Scientist: The target is the response regulator inhibitor for the tor operon, from Enterobacterales: MKNQLIQNDQASRLVDMKFMCAQSGLSKAYFYKLVAAGLLPKPIKFGRASRWPYSDYQGLVAKLEANRTSVADQTD

The starting design is a 70-residue minibinder: MSESWVRNLIDAVRILAEKGYSDDEVREAAQRIGDAIRAASDDDDLSDLTREDLIDIAEDLIAEIRARRS

Predicted starting complex, target first:
């Protein structure tokens, strides 16, 4: 077992687009949508590399979960 | 070959105009999408970011713009 368990417990660690896609099973397009909509903050840039704090990802998931349980459809 | 997502975004803009979205709405949405991709992409190939994906993103952004105006 590598250090995967430690990384999963570290809310301050940095993650990339591939991690978020793999963790969630969602596409890159979905995450670009969330950045464009302002639901996922813009990443921290390290040269050309883009990284998010894991807490940004966790906050996003929590926000989306709240929206899904509160708003089923906007049409009356 | 250079930037396939740019071609897909240009196509999405044209389709949105044909669907009746205003030029101002489409331009704002396209700018936010382009900024998001430039901010969030690494060296990765964006070939899986389809025209349909970009239309969906833009429609969500335009709905936000309209809600703020109403």
């Amino acid at each position: 077992m590598k250090n995967q368990l430690i990384q999963n417990d570290q809310a301050s660690r940095l993650v990339d687009m591939k991690f978020m896609c793999a963790q969630s099973g969602l596409s890159k397009a979905y995450f670009y949508k969330l950045v464009a909509a302002g639901l996922l903050p813009k990443p921290i840039k390290f040269g050309r590399a883009s990284r998010w704090p894991y807490s940004d990802y966790q906050g996003l998931v929590a926000k989306l979960e709240a929206n899904r349980t509160s708003v089923a459809d906007q049409t009356d | 070959m250079s930037e396939s997502w740019v071609r897909n975004l240009i196509d999405a803009v044209r389709i949105l105009a044909e669907k009746g979205y205003s030029d101002d709405e489409v331009r704002e949405a396209a700018q936010r999408i382009g900024d998001a991709i430039r901010a969030a992409s690494d060296d990765d190939d964006l070939s899986d970011l389809t025209r349909e994906d970009l239309i969906d993103i833009a429609e969500d952004l335009i709905a936000e713009i309209r809600a703020r105006r109403s």

Where do they meet?

Colleague: The binder's second helix, the following loop and its third helix cover a helical patch of the target running from Lys28 to Ala37, plus nearby strands and loops between Lys42 and Trp52. The site mixes nonpolar surface with basic side chains. These structures and all effects on binding are a prediction model's presumably reasonable guesses, not measurements.

Scientist: What does the binder mutation Asp44→Ile do?

Colleague: It underperforms the starting design, our initial reference, by a wide margin in silico. Asp44, in the loop, forms a salt bridge with the target's Lys28. Isoleucine cannot pair with that charge, which may be the reason, but the variant has no reliable pose to inspect.

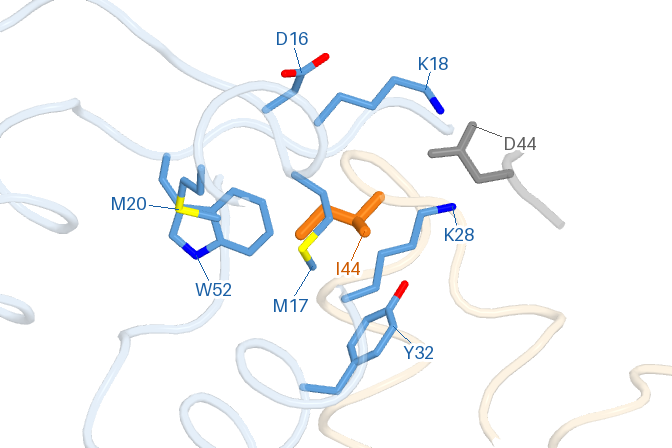
Asp44→Ile laid onto the earlier pose, with the old side chain gray, the new one orange and target residues, including Lys28 and Tyr32, blue. Each close-up shows one of several predicted models, with close polar atoms joined by dashes; the text counts only contacts that most of the models share.

Scientist: And Ile33→Val, in the second helix?

Colleague: By the model, it is about as likely to bind as the reference. Isoleucine only grazes the target's Ala36, and valine, one carbon shorter, makes no consistent contact. That touch seems dispensable. Ile33 stays.

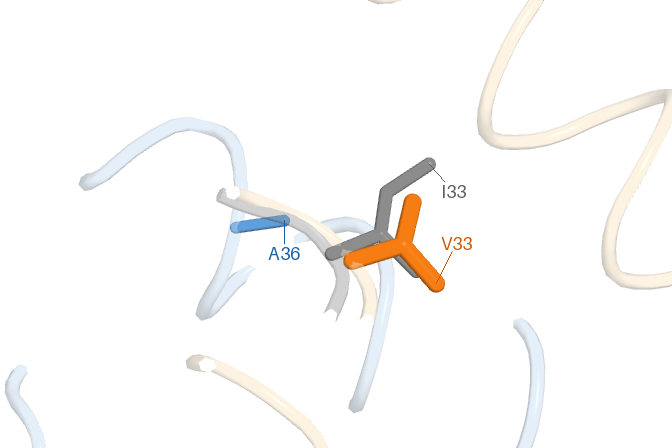
Ile33→Val beside the target's Ala36.

Scientist: How about Glu64→Met, in the third helix?

Colleague: This outperforms the reference in silico and takes its place. Both side chains just brush the target's Ala37, so the contacts don't explain the gain. An uncharged residue may sit more comfortably beside that nonpolar edge.

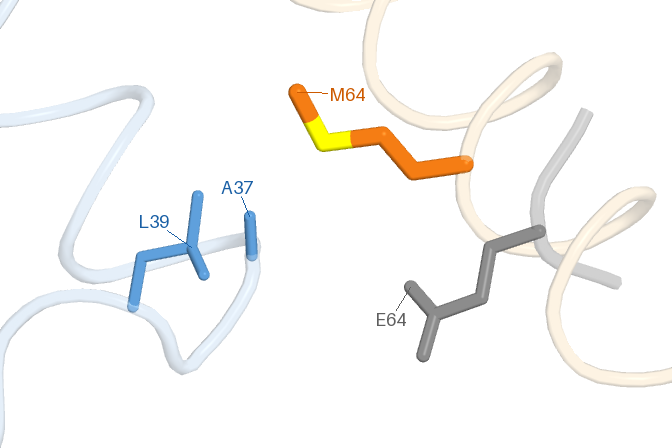
Glu64→Met with the target's Ala37 and Leu39.

Scientist: What comes of Leu46→Ala, in the loop?

Colleague: The model makes it more likely to bind, so it joins Met64 in the reference. Leu46 lies against the target's Tyr32 in the starting design, but has no stable contact once Met64 is present. Alanine does rest on that ring, and the binder's Ser41 regains its packing there too. Perhaps the smaller side chain lets the loop settle closer.

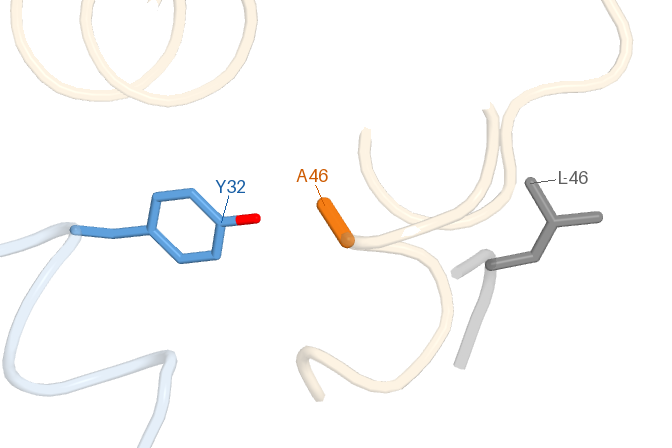
Leu46→Ala by the target's Tyr32, with the old binder laid onto the new pose.

Scientist: Staying in the loop, what about Asp42→Phe?

Colleague: It underperforms in silico, and Asp42 is kept. The aspartate hydrogen-bonds to the backbone of the target's Ser50, whereas phenylalanine leans on the target's Arg48. The binder also loses Ala40's packing on Pro43, Ser41's backbone hydrogen bond to Lys45 and Asp43's packing on Arg48. A ring cannot replace the carboxylate's hydrogen bond, and the neighbors appear to loosen with it gone.

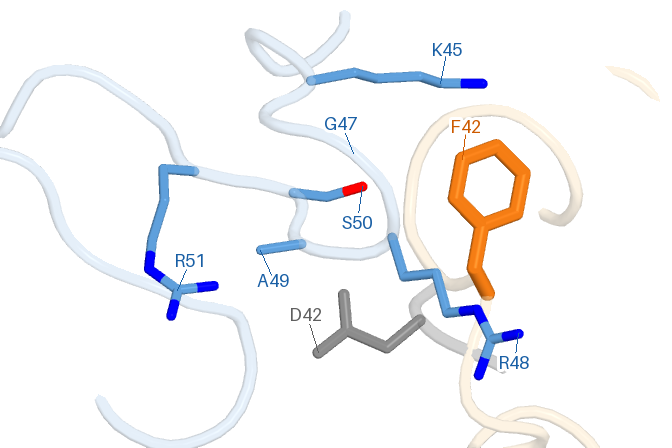
Asp42→Phe among target residues including Arg48, Ser50 and Arg51.

Scientist: How does Asp45→Trp fare?

Colleague: This loop variant is less likely to bind, by the model, and is dropped. Asp45 holds the target's Lys28 through both a backbone hydrogen bond and a salt bridge, while tryptophan finds no lasting partner. Losing an acid beside this basic site plausibly hurts.

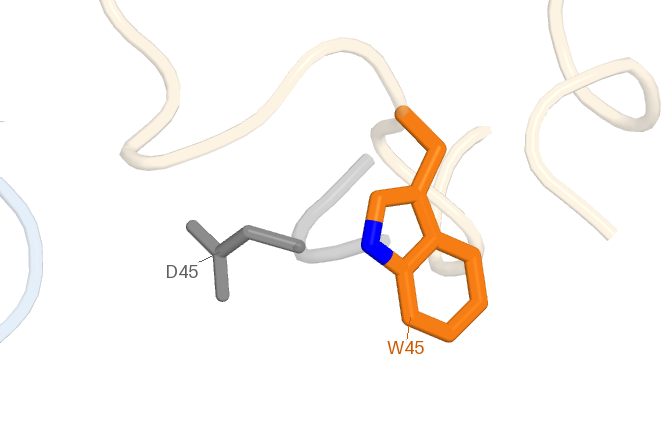
Asp45→Trp, with the old binder laid onto the new pose and no target residue close enough to draw.

Scientist: Back in the second helix, what does Ile33→Phe give?

Colleague: It underperforms heavily in silico, so isoleucine remains. Where Ile33 hardly reaches the target's Ala36, phenylalanine presses against the target's Tyr32 and Lys33. Since valine is tolerated, I infer that this position has little spare room, and the ring may disturb the packing around it. Added contact need not mean a better fit.

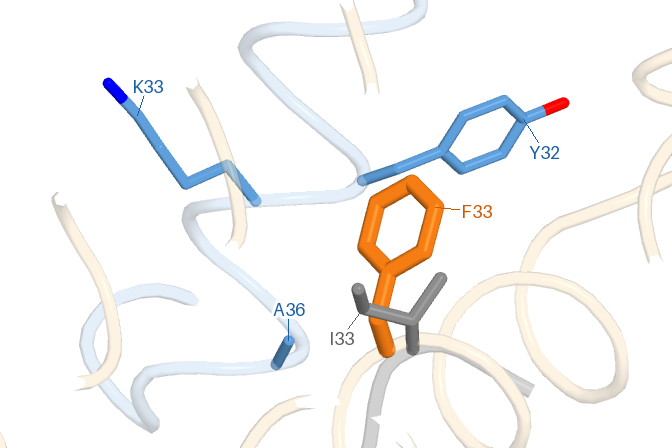
Ile33→Phe with the target's Tyr32, Lys33 and Ala36.

Scientist: And Ala39→Tyr, near the end of that helix?

Colleague: By the model, binding becomes less likely, and the reference stands. Tyrosine keeps alanine's packing on the target's Lys42 and its backbone hydrogen bonds to Lys45 and Ser50. It also reaches the target's Pro43, but the binder's Ala40 loses its own contact with that proline. The ring may simply displace a neighbor that fits better.

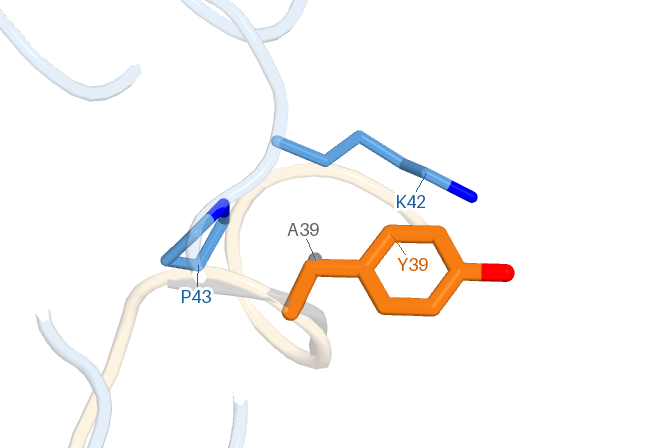
Ala39→Tyr next to the target's Lys42 and Pro43.

Scientist: What happens with Met1→Gln?

Colleague: It outperforms the reference in silico and is carried forward alongside Ala46 and Met64. Neither residue at the binder's N-terminus stays in touch with the target, so the interface offers no explanation.

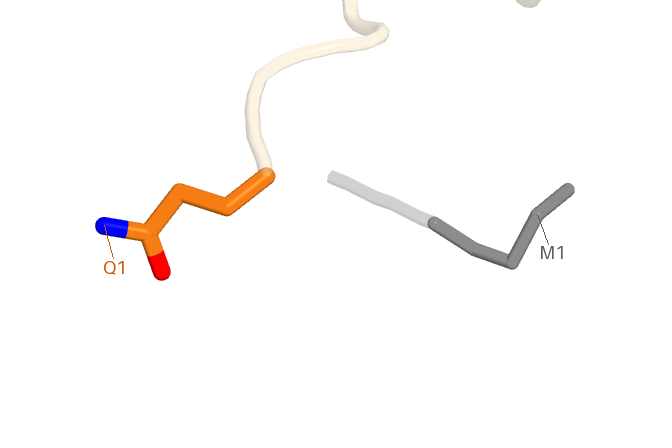
Met1→Gln, with the old binder laid onto the new pose and no target residue near enough to show.

Scientist: How does the trial of Arg32→Lys go?

Colleague: It performs on a par with the reference in silico and isn't adopted. From the second helix, arginine skims the target's Ala36 and Ala37, and lysine skims only Ala36. The binder's Ala40 comes off the target's Pro43 without an evident penalty, so that contact alone is unlikely to explain the losses with Phe42 and Tyr39. Either long, basic side chain seems acceptable here.

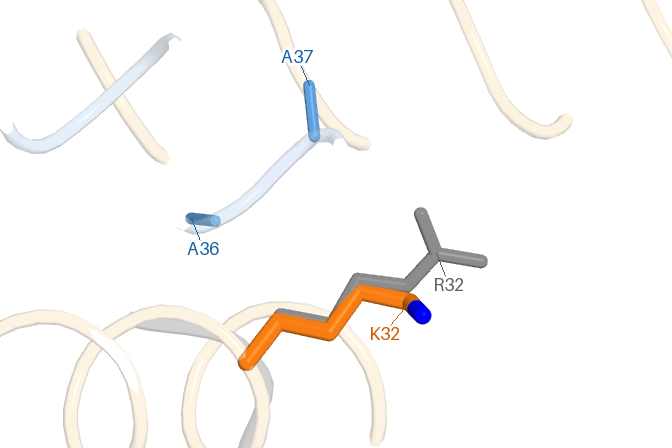
Arg32→Lys near the target's Ala36 and Ala37.

Scientist: And Asp53→Glu, in the third helix?

Colleague: The modelled likelihood of binding is essentially unchanged, and Asp53 stays. Both acids rest against the target's Ala29. The extra methylene preserves the charge and finds no new partner.

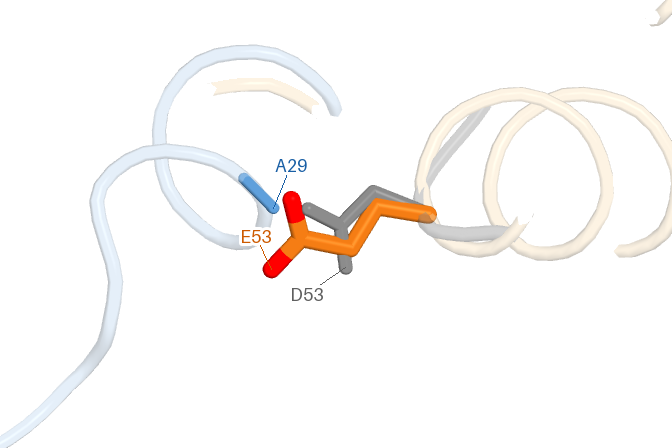
Asp53→Glu against the target's Ala29.

Scientist: What about Ile37→Met, in the second helix?

Colleague: That is far less likely to bind, by the model, and is set aside. Both residues sit on the target's Tyr32, but the binder loses backbone hydrogen bonds from Ser41 to the target's Ser50 and from Asp43 to its Arg48. Compact, branched isoleucine may brace the adjoining loop in a way that longer, more flexible methionine cannot.

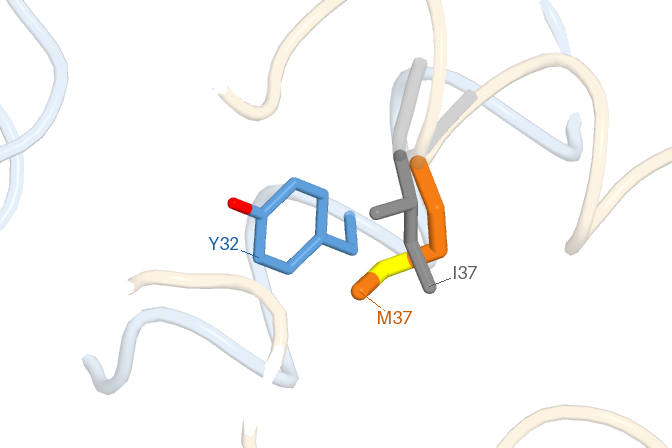
Ile37→Met at the target's Tyr32.

Scientist: What does Leu49→Phe do in the loop?

Colleague: In silico it underperforms by a large margin, so leucine is retained. Leu49 nestles against the target's Ala29 and Tyr32. Phenylalanine touches these and Lys28 too, and the binder's Arg32 gains a hydrogen bond to the backbone of the target's Ala36. However, backbone hydrogen bonds from the binder's Arg38 to Lys45 and from its Asp43 to Arg48 disappear. The larger ring may shift the binder away from those partners.

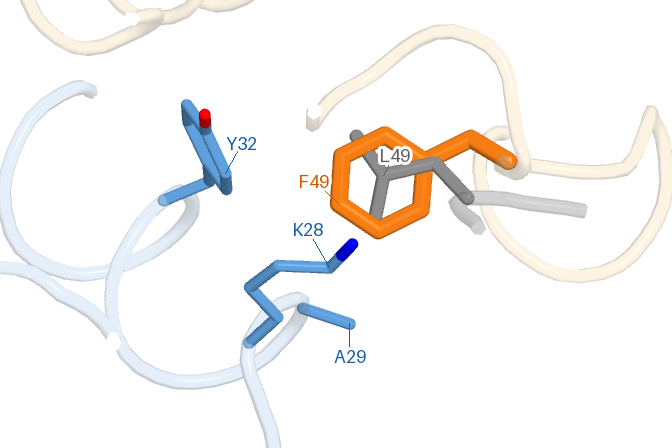
Leu49→Phe with the target's Lys28, Ala29 and Tyr32.

Scientist: How about Asp45→Leu?

Colleague: The model rates it less likely to bind, and it isn't kept. In this reference, Asp45 only grazes the target's Tyr32, and leucine has no persistent contact. The binder's Ala39 gains a backbone hydrogen bond to Lys45, but its Ala40 leaves Pro43, and its Ser41 and Asp43 lose backbone hydrogen bonds to Ser50 and Arg48. With tryptophan also underperforming, aspartate may help through loop shape or overall charge, even without a direct salt bridge.

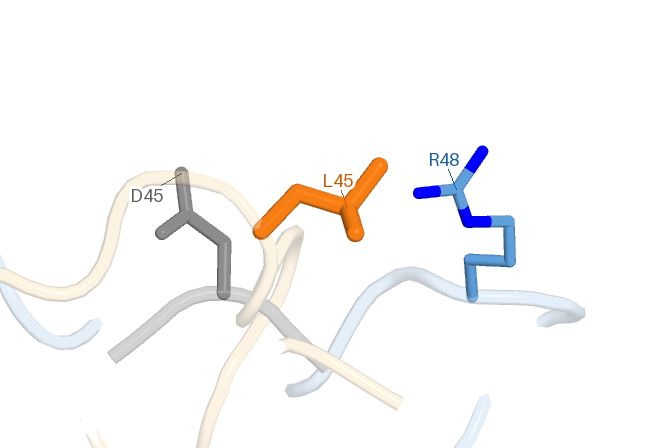
Asp45→Leu with the target's Arg48.

Scientist: And the mutation Ala39→Ser?

Colleague: It underperforms in silico, leaving alanine in place. Serine keeps the packing on the target's Lys42 and the backbone hydrogen bond to Ser50, and adds one to Lys45. The binder's Asp45 also gains one to Lys28, while its Arg38 and Asp43 lose theirs to Lys45 and Arg48. Given the tyrosine result, alanine's combination of small size and strong helix preference may be what suits this spot.

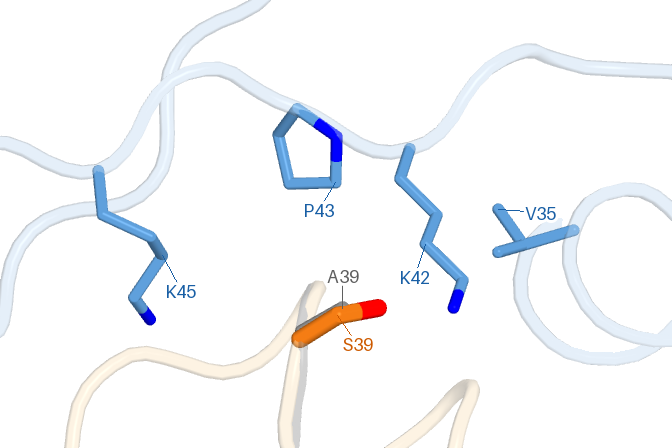
Ala39→Ser among the target's Val35, Lys42, Pro43 and Lys45.

Scientist: What is the result for Ser41→Asn, at the start of the loop?

Colleague: Binding is less likely, by the model, so Ser41 stays. Serine tucks against the target's Tyr32 and makes backbone hydrogen bonds to Lys45 and Ser50. Asparagine keeps only the Lys45 bond. The binder's Ala39 and Asp45 gain backbone hydrogen bonds to Lys45 and Lys28, but its Asp42 loses the bond to Ser50 and its Asp43 stops packing on Arg48. The amide is probably too bulky for this turn.

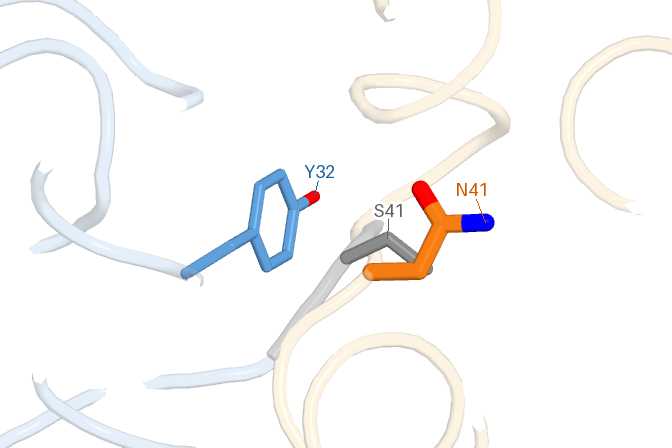
Ser41→Asn beside the target's Tyr32.

Scientist: Which design is best overall?

Colleague: The one carrying Met1→Gln, Leu46→Ala and Glu64→Met. It greatly outperforms the start in silico, with a confidently predicted interface: QSESWVRNLIDAVRILAEKGYSDDEVREAAQRIGDAIRAASDDDDASDLTREDLIDIAEDLIAMIRARRS

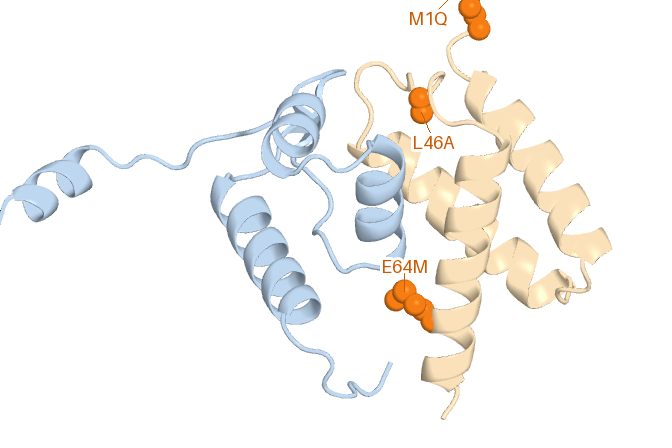
The final complex, with the target pale blue, the binder pale orange and side chains that differ from the start as orange spheres.

Scientist: So what does this target want from a binder?

Colleague: The predictions favor a close fit around the target's Tyr32, supplied by the binder's Ile37, Ala40, Ser41, Ala46 and Leu49. That means branched aliphatic side chains at 37 and 49, and small ones at 41 and 46. Alanine is preferred at 39, within a stretch from Arg38 to Asp43 whose backbone hydrogen-bonds to the target's Lys45, Arg48 and Ser50.

Around that core, they favor acids facing the target's basic residues. In the final model, the binder's Asp42 pairs with Arg51 despite lying near the target's Asp16. Its Asp43 pairs with Arg48, Asp48 with Lys28 and Asp60 with Lys33, though those positions go untested. Aspartates at 44 and 45 are worth keeping too. The binder's Ala36, Ile57 and Leu61 add nonpolar packing along the target's helix, and methionine is favored over glutamate at 64.

Conservative swaps at binder positions 32, 33 and 53 look neutral. The predictions disfavor hydrophobic replacements for the loop aspartates at 42, 44 and 45, aromatic rings at 33, 39 and 49, and even modest changes at 37, 39 and 41, where new contacts, if any, come at the expense of existing backbone hydrogen bonds.